Designing a minibinder against a ubiquinol-cytochrome C chaperone

The target is a ubiquinol-cytochrome C chaperone from Hyphomicrobiales, or possibly one domain of it.

Target sequence: MRAPEPPLQLYEAIVAQARQPVFYTDFAVADDVEGRFEMIVMHLVLVLDRMQQLGDEGRAAGQSLFNLFFRDMDRSLREMGTGDLVVPKRIRKMAENVYGRADVYRAALAAEDMVALASAVERNVRPAAPGAAEGLARYMSENCRALRSHDFDALAQGRIDWVTPATMASA

Its site is mostly helical. Nonpolar and aromatic target residues, including L48, F66, F70, P88 and Y99, lie among polar and charged ones such as D56, R59, Q63, R92, D103 and R106, with L85 on a loop. The binder has 83 residues and meets this surface mainly with its second helix.

Starting binder: MTKEEALEEAKRNIEIAEKLLEESKKTKNKKIKEKLKYVIYILIFSVFMFALLFGDDDDDDDSSEEVSELEEEAEELLEAVPD

Predicted structure:
């Protein structure tokens, strides 16, 4: 195929949003490998939740998006000089985090349980600014609603109208 | 890809992961053993993702049971992979 595969453009949009400086300054998410990983997983889960709602085609694309995430994790670990003997353990931990985050975040979002969602964010992301976990939970809920207006073609091309996170910061 | 096609792929991934786990127990080369673990994890977590994406389908109870059974098999495999 001469054009980028739809899951790749979508994955790039997810990573770009997760890297917005506001998360690491105003919300005080740790700006290290773990904090950046948690933000990517947060946004990945929001998109996977929407893709599930788009029927079998959306679900299949969601599977492909997850596969791209694994490939990118492997590449990143190797670029940082992680040895072959350590990569499988790191991959297992990252994958467990993705699956566990997806399960908990989606359950809280589906139930519209903002207390549960904020508690999960506090535990998983551990943003250090006062009220940051609640702010991120609202950000997630607002994006969940905003994504309902996105069809498969928009998502596949990475055209996502993300909620602006600066308005959710404690400042 | 249809739900039935994804279900068959998930079943295949479990079978491949089980075979690779047995091969990893027989292998003495640490680098080969760790490469096998990497592939096993990819397959196991692809099944977990399948269960997450297709497991909330409310329109077929029989299909939901098969997804739950595969998720349980994936959990057992994950526990069986040595550190």
């Amino acid at each position: 195929m001469r054009a980028p595969e739809p899951p790749l453009q979508l994955y790039e949009a997810i990573v770009a949003q997760a890297r917005q400086p506001v998360f690491y300054t105003d919300f005080a998410v740790a700006d290290d490998v773990e904090g950046r990983f948690e933000m990517i997983v947060m946004h990945l889960v929001l998109v996977l939740d929407r893709m599930q709602q788009l029927g079998d085609e959306g679900r299949a694309a969601g599977q492909s998006l997850f596969n791209l995430f694994f490939r990118d994790m492997d590449r990143s670990l190797r670029e940082m000089g992680t040895g072959d003997l350590v990569v499988p353990k790191r991959i297992r931990k990252m994958a467990e985090n993705v699956y566990g985050r997806a399960d908990v975040y989606r359950a809280a979002l589906a139930a519209e349980d903002m207390v549960a969602l904020a508690s999960a964010v506090e535990r998983n992301v551990r943003p250090a600014a006062p009220g940051a976990a609640e702010g991120l939970a609202r950000y997630m809920s607002e994006n969940c609603r905003a994504l309902r207006s996105h069809d498969f073609d928009a998502l596949a091309q990475g055209r996502i109208d993300w909620v602006t996170p600066a308005t959710m910061a404690s400042a | 890809m249809t739900k039935e096609e994804a279900l068959e792929e998930a079943k295949r991934n479990i079978e491949i992961a089980e075979k690779l786990l047995e091969e990893s127990k027989k292998t003495k080369n640490k680098k080969i053993k760790e490469k096998l673990k990497y592939v096993i994890y990819i397959l196991i977590f692809s099944v977990f993702m399948f269960a997450l994406l297709f497991g909330d389908d409310d329109d077929d109870d029989d299909s939901s049971e098969e997804v739950s059974e595969l998720e349980e098999e994936a959990e057992e495999l994950l526990e069986a992979v040595p550190d």

Nothing here is measured, as every structure and outcome is a computed prediction. Each design makes replacements in the template, the best binder so far, which is initially the starting sequence.

What happens when design 1 combines K3→N, Y38→Q and L52→D?

Prediction: It scores far below the template, and no reliable complex is modelled. In the template, the backbone of binder K3 hydrogen-bonds to target D56, binder Y38 rests against target D74, V87, P88 and I91, and binder L52 meets target Y99 and R106. Trading a ring and a leucine for polar groups probably sacrifices nonpolar contact, though no single replacement can be blamed.

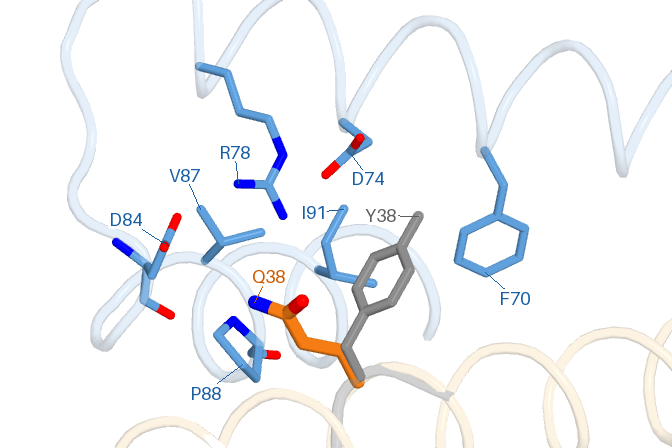
Binder Y38→Q near target F70, D74, P88 and I91, with the old side chain gray, the new one orange and target residues blue. Here and below, any dashes link polar atoms that lie close in one sampled model; some don't hold up in repeat predictions, and the text doesn't count them.

How does design 2 fare with I42→V, F48→R and L52→I?

Prediction: Predicted affinity is much lower, and the binder's placement is uncertain. The original I42 touches target F70, F48 lies against target Y99, and L52 reaches target Y99 and R106. Valine is shorter, arginine puts a charge in place of a ring, and isoleucine branches closer to the backbone. Any of these could spoil the fit.

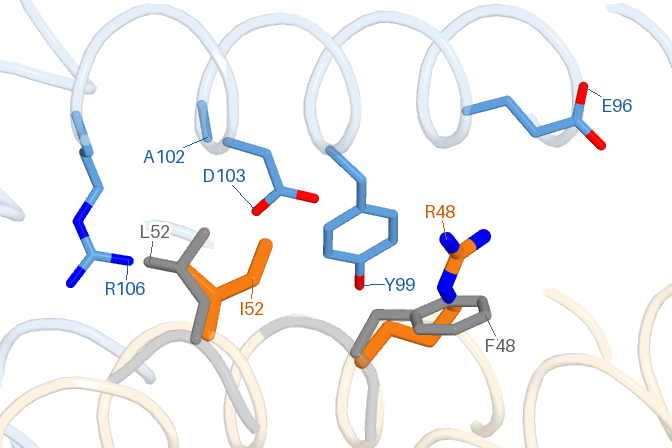
Binder L52→I and F48→R beside target Y99, A102, D103 and R106.

What does M49→F do in design 3?

Prediction: It scores about level with the template and is not kept. The methionine touches target L48, Q63 and F66, whereas the ring touches F66 and F70. Binder L52 and L53 also pick up target F66, while L53 loses target R59. One set of contacts seems to be exchanged for another of similar worth.

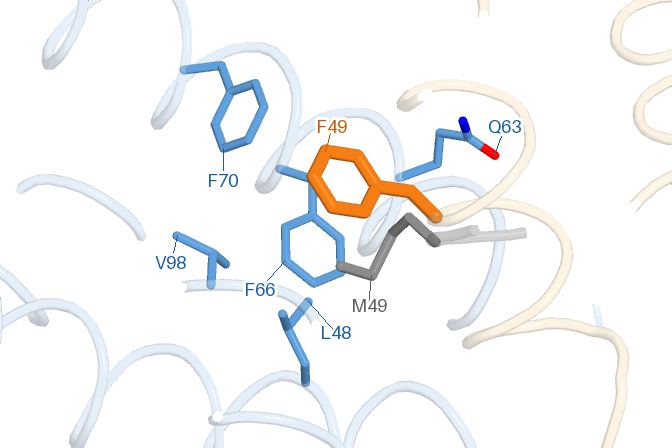
Binder M49→F among target L48, Q63, F66 and F70.

Does K3→S make a difference in design 4?

Prediction: Expected binding is essentially unchanged, so the template stays. Serine keeps the backbone hydrogen bond to target D56 and adds one from its side chain. Elsewhere, target P88 exchanges binder Y38 for E34 and K37, and binder D57 loses its salt bridge to target R59. An added hydrogen bond need not bring a net gain.

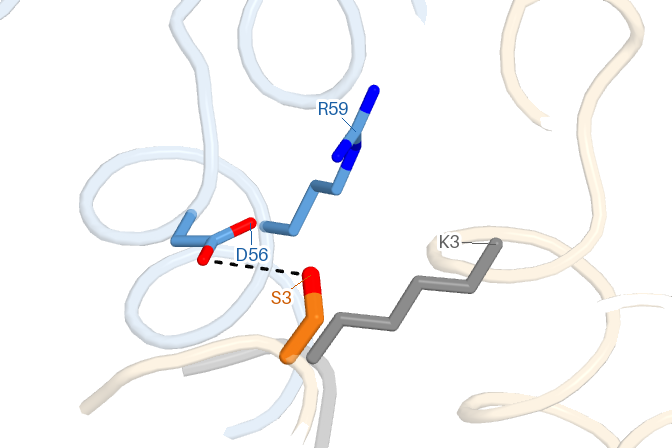
Binder K3→S with target D56 and R59.

What follows from A6→Q, in the first helix, in design 5?

Prediction: Predicted affinity is higher, and this becomes the template. The alanine has no lasting contact, while the longer glutamine just grazes target A60 and Q63. The backbone of binder L52 gains a hydrogen bond to target Q52, and binder M1 leaves target A60. These small shifts do not clearly explain the gain.

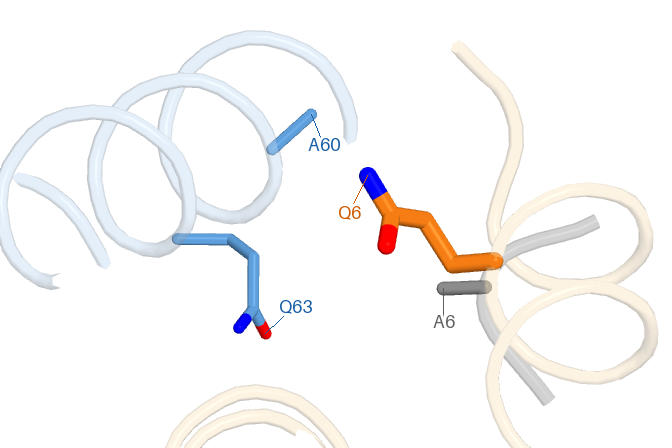
Binder A6→Q near target A60 and Q63.

How does design 6 respond to L53→V?

Prediction: It is expected to be a far weaker binder, with no dependable bound arrangement. The leucine nestles against target R59, G62 and Q63. Glycine has no side chain, leaving room that leucine can fill and the shorter valine probably cannot. Valine is also less comfortable in a helix.

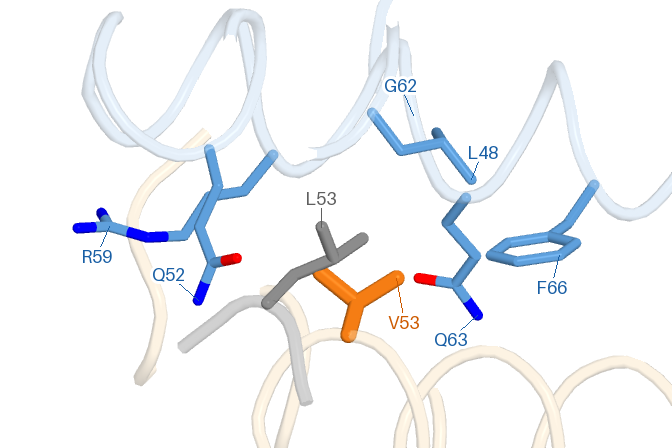
Binder L53→V facing target Q52, R59, G62 and Q63.

What comes of L52→W in design 7?

Prediction: It scores above the template and takes its place. At this stage the leucine offers only its backbone hydrogen bond to target Q52. Tryptophan spreads across target L48, D49, Y99, A102 and R106, hydrogen-bonds to D103, and bonds to R106 through its backbone. A broad ring with an NH donor appears well suited to a nonpolar patch edged by an acid. Binder L53 also gains contact with target Q52, and the backbone of binder V81 bonds to target R92.

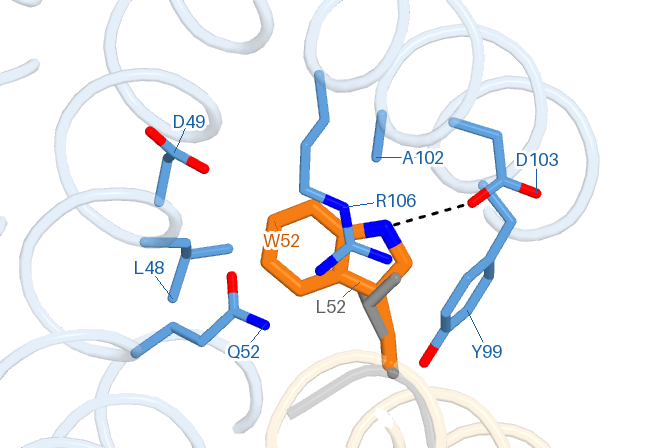
Binder L52→W among target L48, D49, Y99, A102, D103 and R106.

What is the effect of V81→D, in the binder's closing loop, in design 8?

Prediction: Predicted affinity is far lower, and the complex cannot be modelled with confidence. The valine's link to target R92 is a backbone hydrogen bond, which aspartate could also make, and an acid near arginine might even look attractive. The contacts do not explain this result.

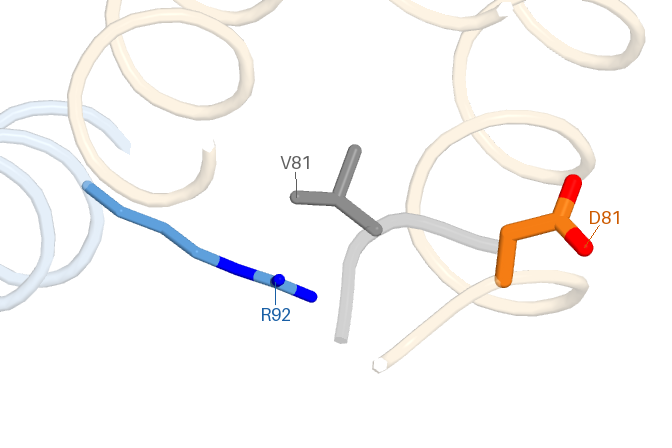
Binder V81→D beside target R92.

Where do Y41→I, W52→F and F54→Y leave design 9?

Prediction: It is expected to be a weaker binder than the template. Binder Y41 touches target P88 and R92 and hydrogen-bonds to R92, while isoleucine only touches R92. Phenylalanine at 52 keeps target A102 and R106 but loses L48, D49, Y99 and the bond to D103. Tyrosine at 54 keeps target R59 but loses D56, and binder F45 leaves target F70. The thinner interface probably accounts for the drop, though the causes cannot be separated.

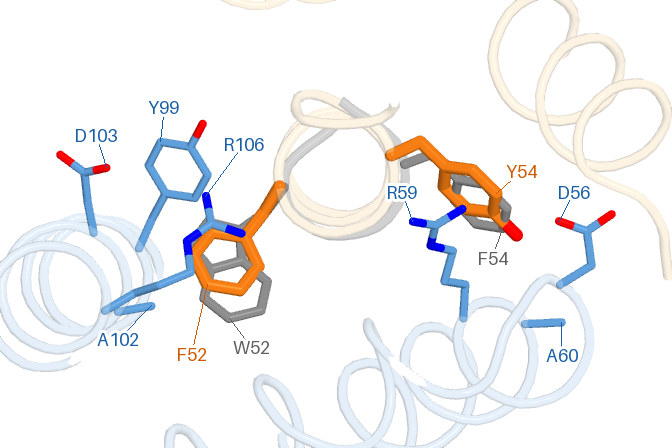
Binder W52→F and F54→Y with target D56, R59, Y99, D103 and R106.

What results when design 10 brings together K31→Y, K37→L and I42→K?

Prediction: The design scores above the template, and all three replacements carry forward. Leucine at 37 reaches target P88, where lysine had no stable contact. Lysine at 42 touches target F70 as isoleucine did, presumably with its hydrocarbon stem. Tyrosine at 31 makes no lasting contact, giving up a faint one with target L85. Binder E34 gains target P88 and a salt bridge to target R78, Y38 shifts from target P88 and I91 to F70, and L53 leaves target Q52. Nonpolar cover for the proline may help, but the credit belongs to the set.

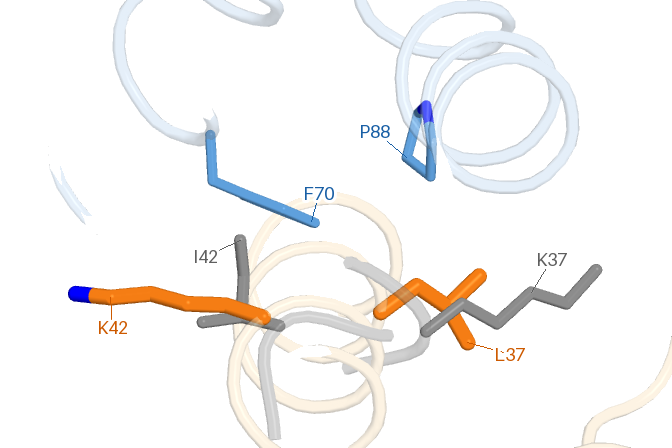
Binder I42→K and K37→L with target F70 and P88.

How does V81→D behave on this template, in design 11?

Prediction: It scores far below the template, again without a trustworthy complex. The valine still bonds to target R92 only through its backbone. Perhaps more negative charge disturbs the binder's already acidic tail, but the contacts cannot show this.

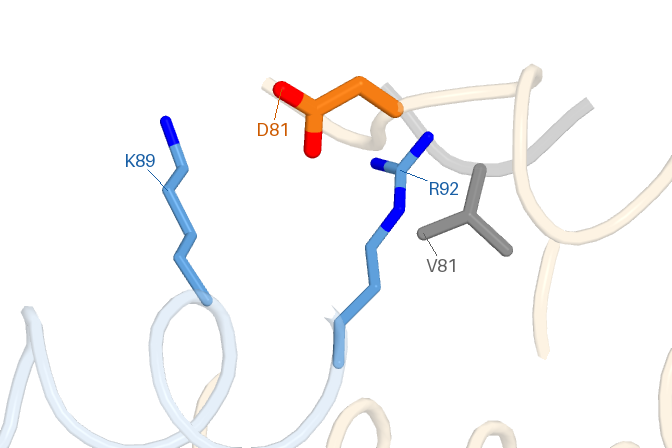
Binder V81→D near target K89 and R92.

What does E34→D change in design 12?

Prediction: Predicted affinity stays about the same, and the replacement is not adopted. The shorter acid still touches target P88 but loses the salt bridge to target R78, while binder K30 loses target L85. That salt bridge apparently contributes little.

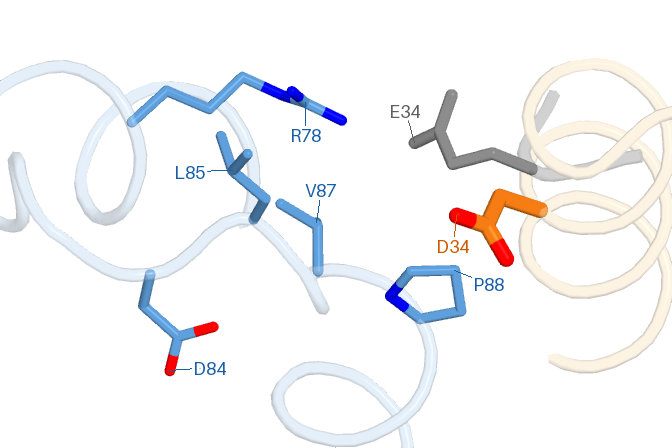
Binder E34→D near target R78, L85 and P88.

How do K3→E, F45→L and L53→D play out in design 13?

Prediction: A much weaker binder is expected, with no well-defined position on the target. In the template, K3 bonds to target D56 through its backbone, F45 lies against target F66, F70, A95 and E96, and L53 touches target R59, G62 and Q63, with backbone bonds to Q52 and R59. Glutamate might repel target D56, leucine covers less than a ring, and aspartate is costly to bury. The last would fit design 6, which also shortens position 53.

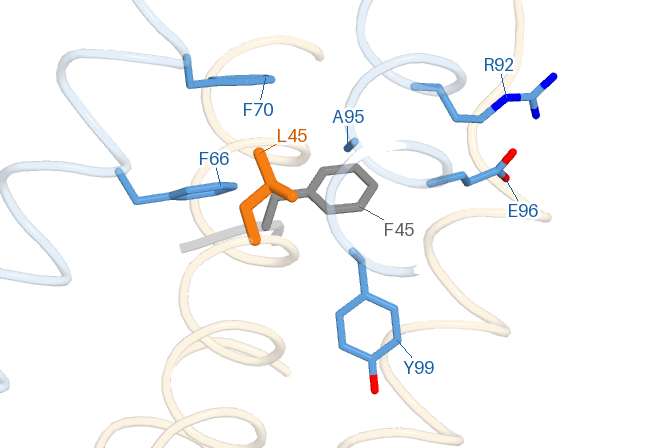
Binder F45→L among target F66, F70, A95 and E96.

What happens with Y41→V, W52→F and L78→K in design 14?

Prediction: It scores far below the template. Valine at 41 keeps target R92 but trades P88 for F70. Phenylalanine at 52 loses target L48, Y99 and the bond to D103. Lysine at 78, in the third helix, retains the backbone bond to target R92 but loses leucine's snug contact, and brings like charges together. Binder F45 again leaves target F70, and target R59 switches its salt bridge from binder D57 to binder D56. As in design 9, shrinking both 41 and 52 accompanies a decline, without showing which matters more.

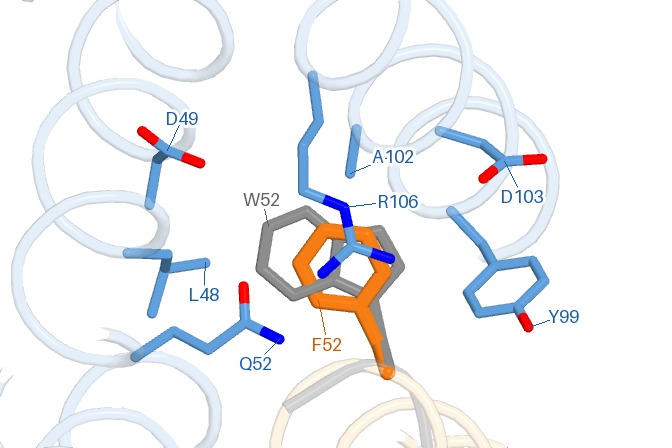
Binder W52→F with target L48, Y99, A102, D103 and R106.

What do E34→A and F54→N bring to design 15?

Prediction: Predicted affinity is higher, and both replacements are kept. Alanine gives up the salt bridge to target R78, dispensable in design 12, and sits against target L85 and P88. Asparagine exchanges the ring's contact with target D56 and R59 for a hydrogen bond to R59. Binder Q6 now bonds to the backbone of target D56, and Y38 regains target I91, although the salt bridge from binder D57 to target R59 and some backbone bonds disappear. Each new side chain plausibly suits its neighbors, but neither is tested alone.

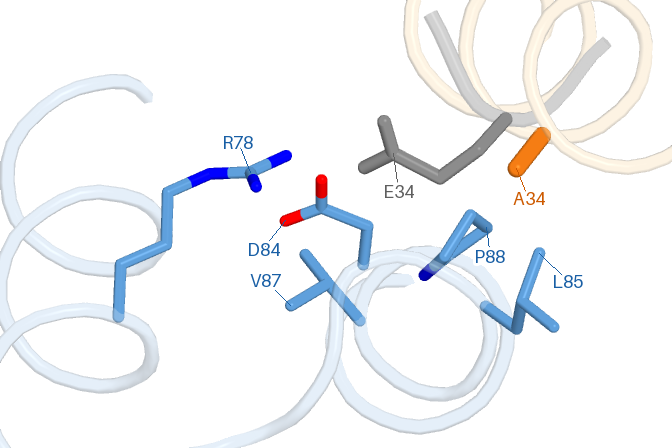
Binder E34→A beside target R78, L85 and P88.

Design 15 is the best overall, scoring far above the start with a confidently modelled interface. It carries A6→Q, K31→Y, E34→A, K37→L, I42→K, L52→W and F54→N, and here binder Y31 does touch target L85.

Final binder: MTKEEQLEEAKRNIEIAEKLLEESKKTKNKYIKAKLLYVIYKLIFSVFMFAWLNGDDDDDDDSSEEVSELEEEAEELLEAVPD

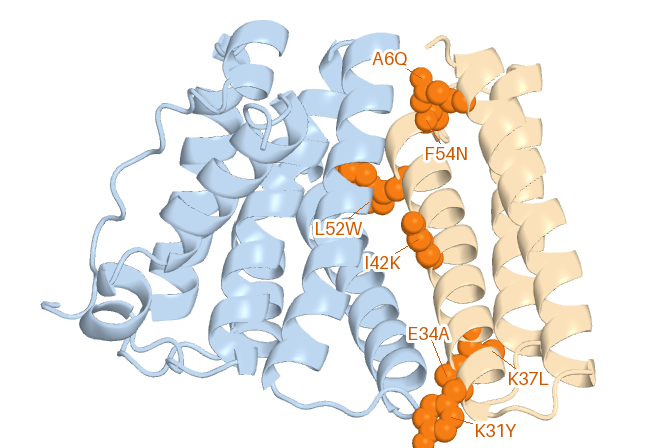
The final complex, with the target pale blue, the binder pale orange and side chains that differ from the start as orange spheres.

For this target, the predictions favor a helix with large nonpolar side chains along its contact face. The clearest preferences are tryptophan at binder position 52, reaching target L48, A102, D103 and R106, and leucine at 53, against target G62. Binder Y38, Y41, F45, F48 and L78 seem worth keeping to cover target F70, P88, F66, Y99 and R92, though they are changed only in combinations. Position 49 accepts methionine or phenylalanine.

Around this core, the predictions favor glutamine at binder position 6 and, on joint evidence, nonpolar residues at 34 and 37 by target P88 and asparagine at 54 by target R59. They argue against valine at 53, aspartate at 81, shrinking the aromatic residues together, and counting on an extra hydrogen bond or salt bridge alone to improve a design.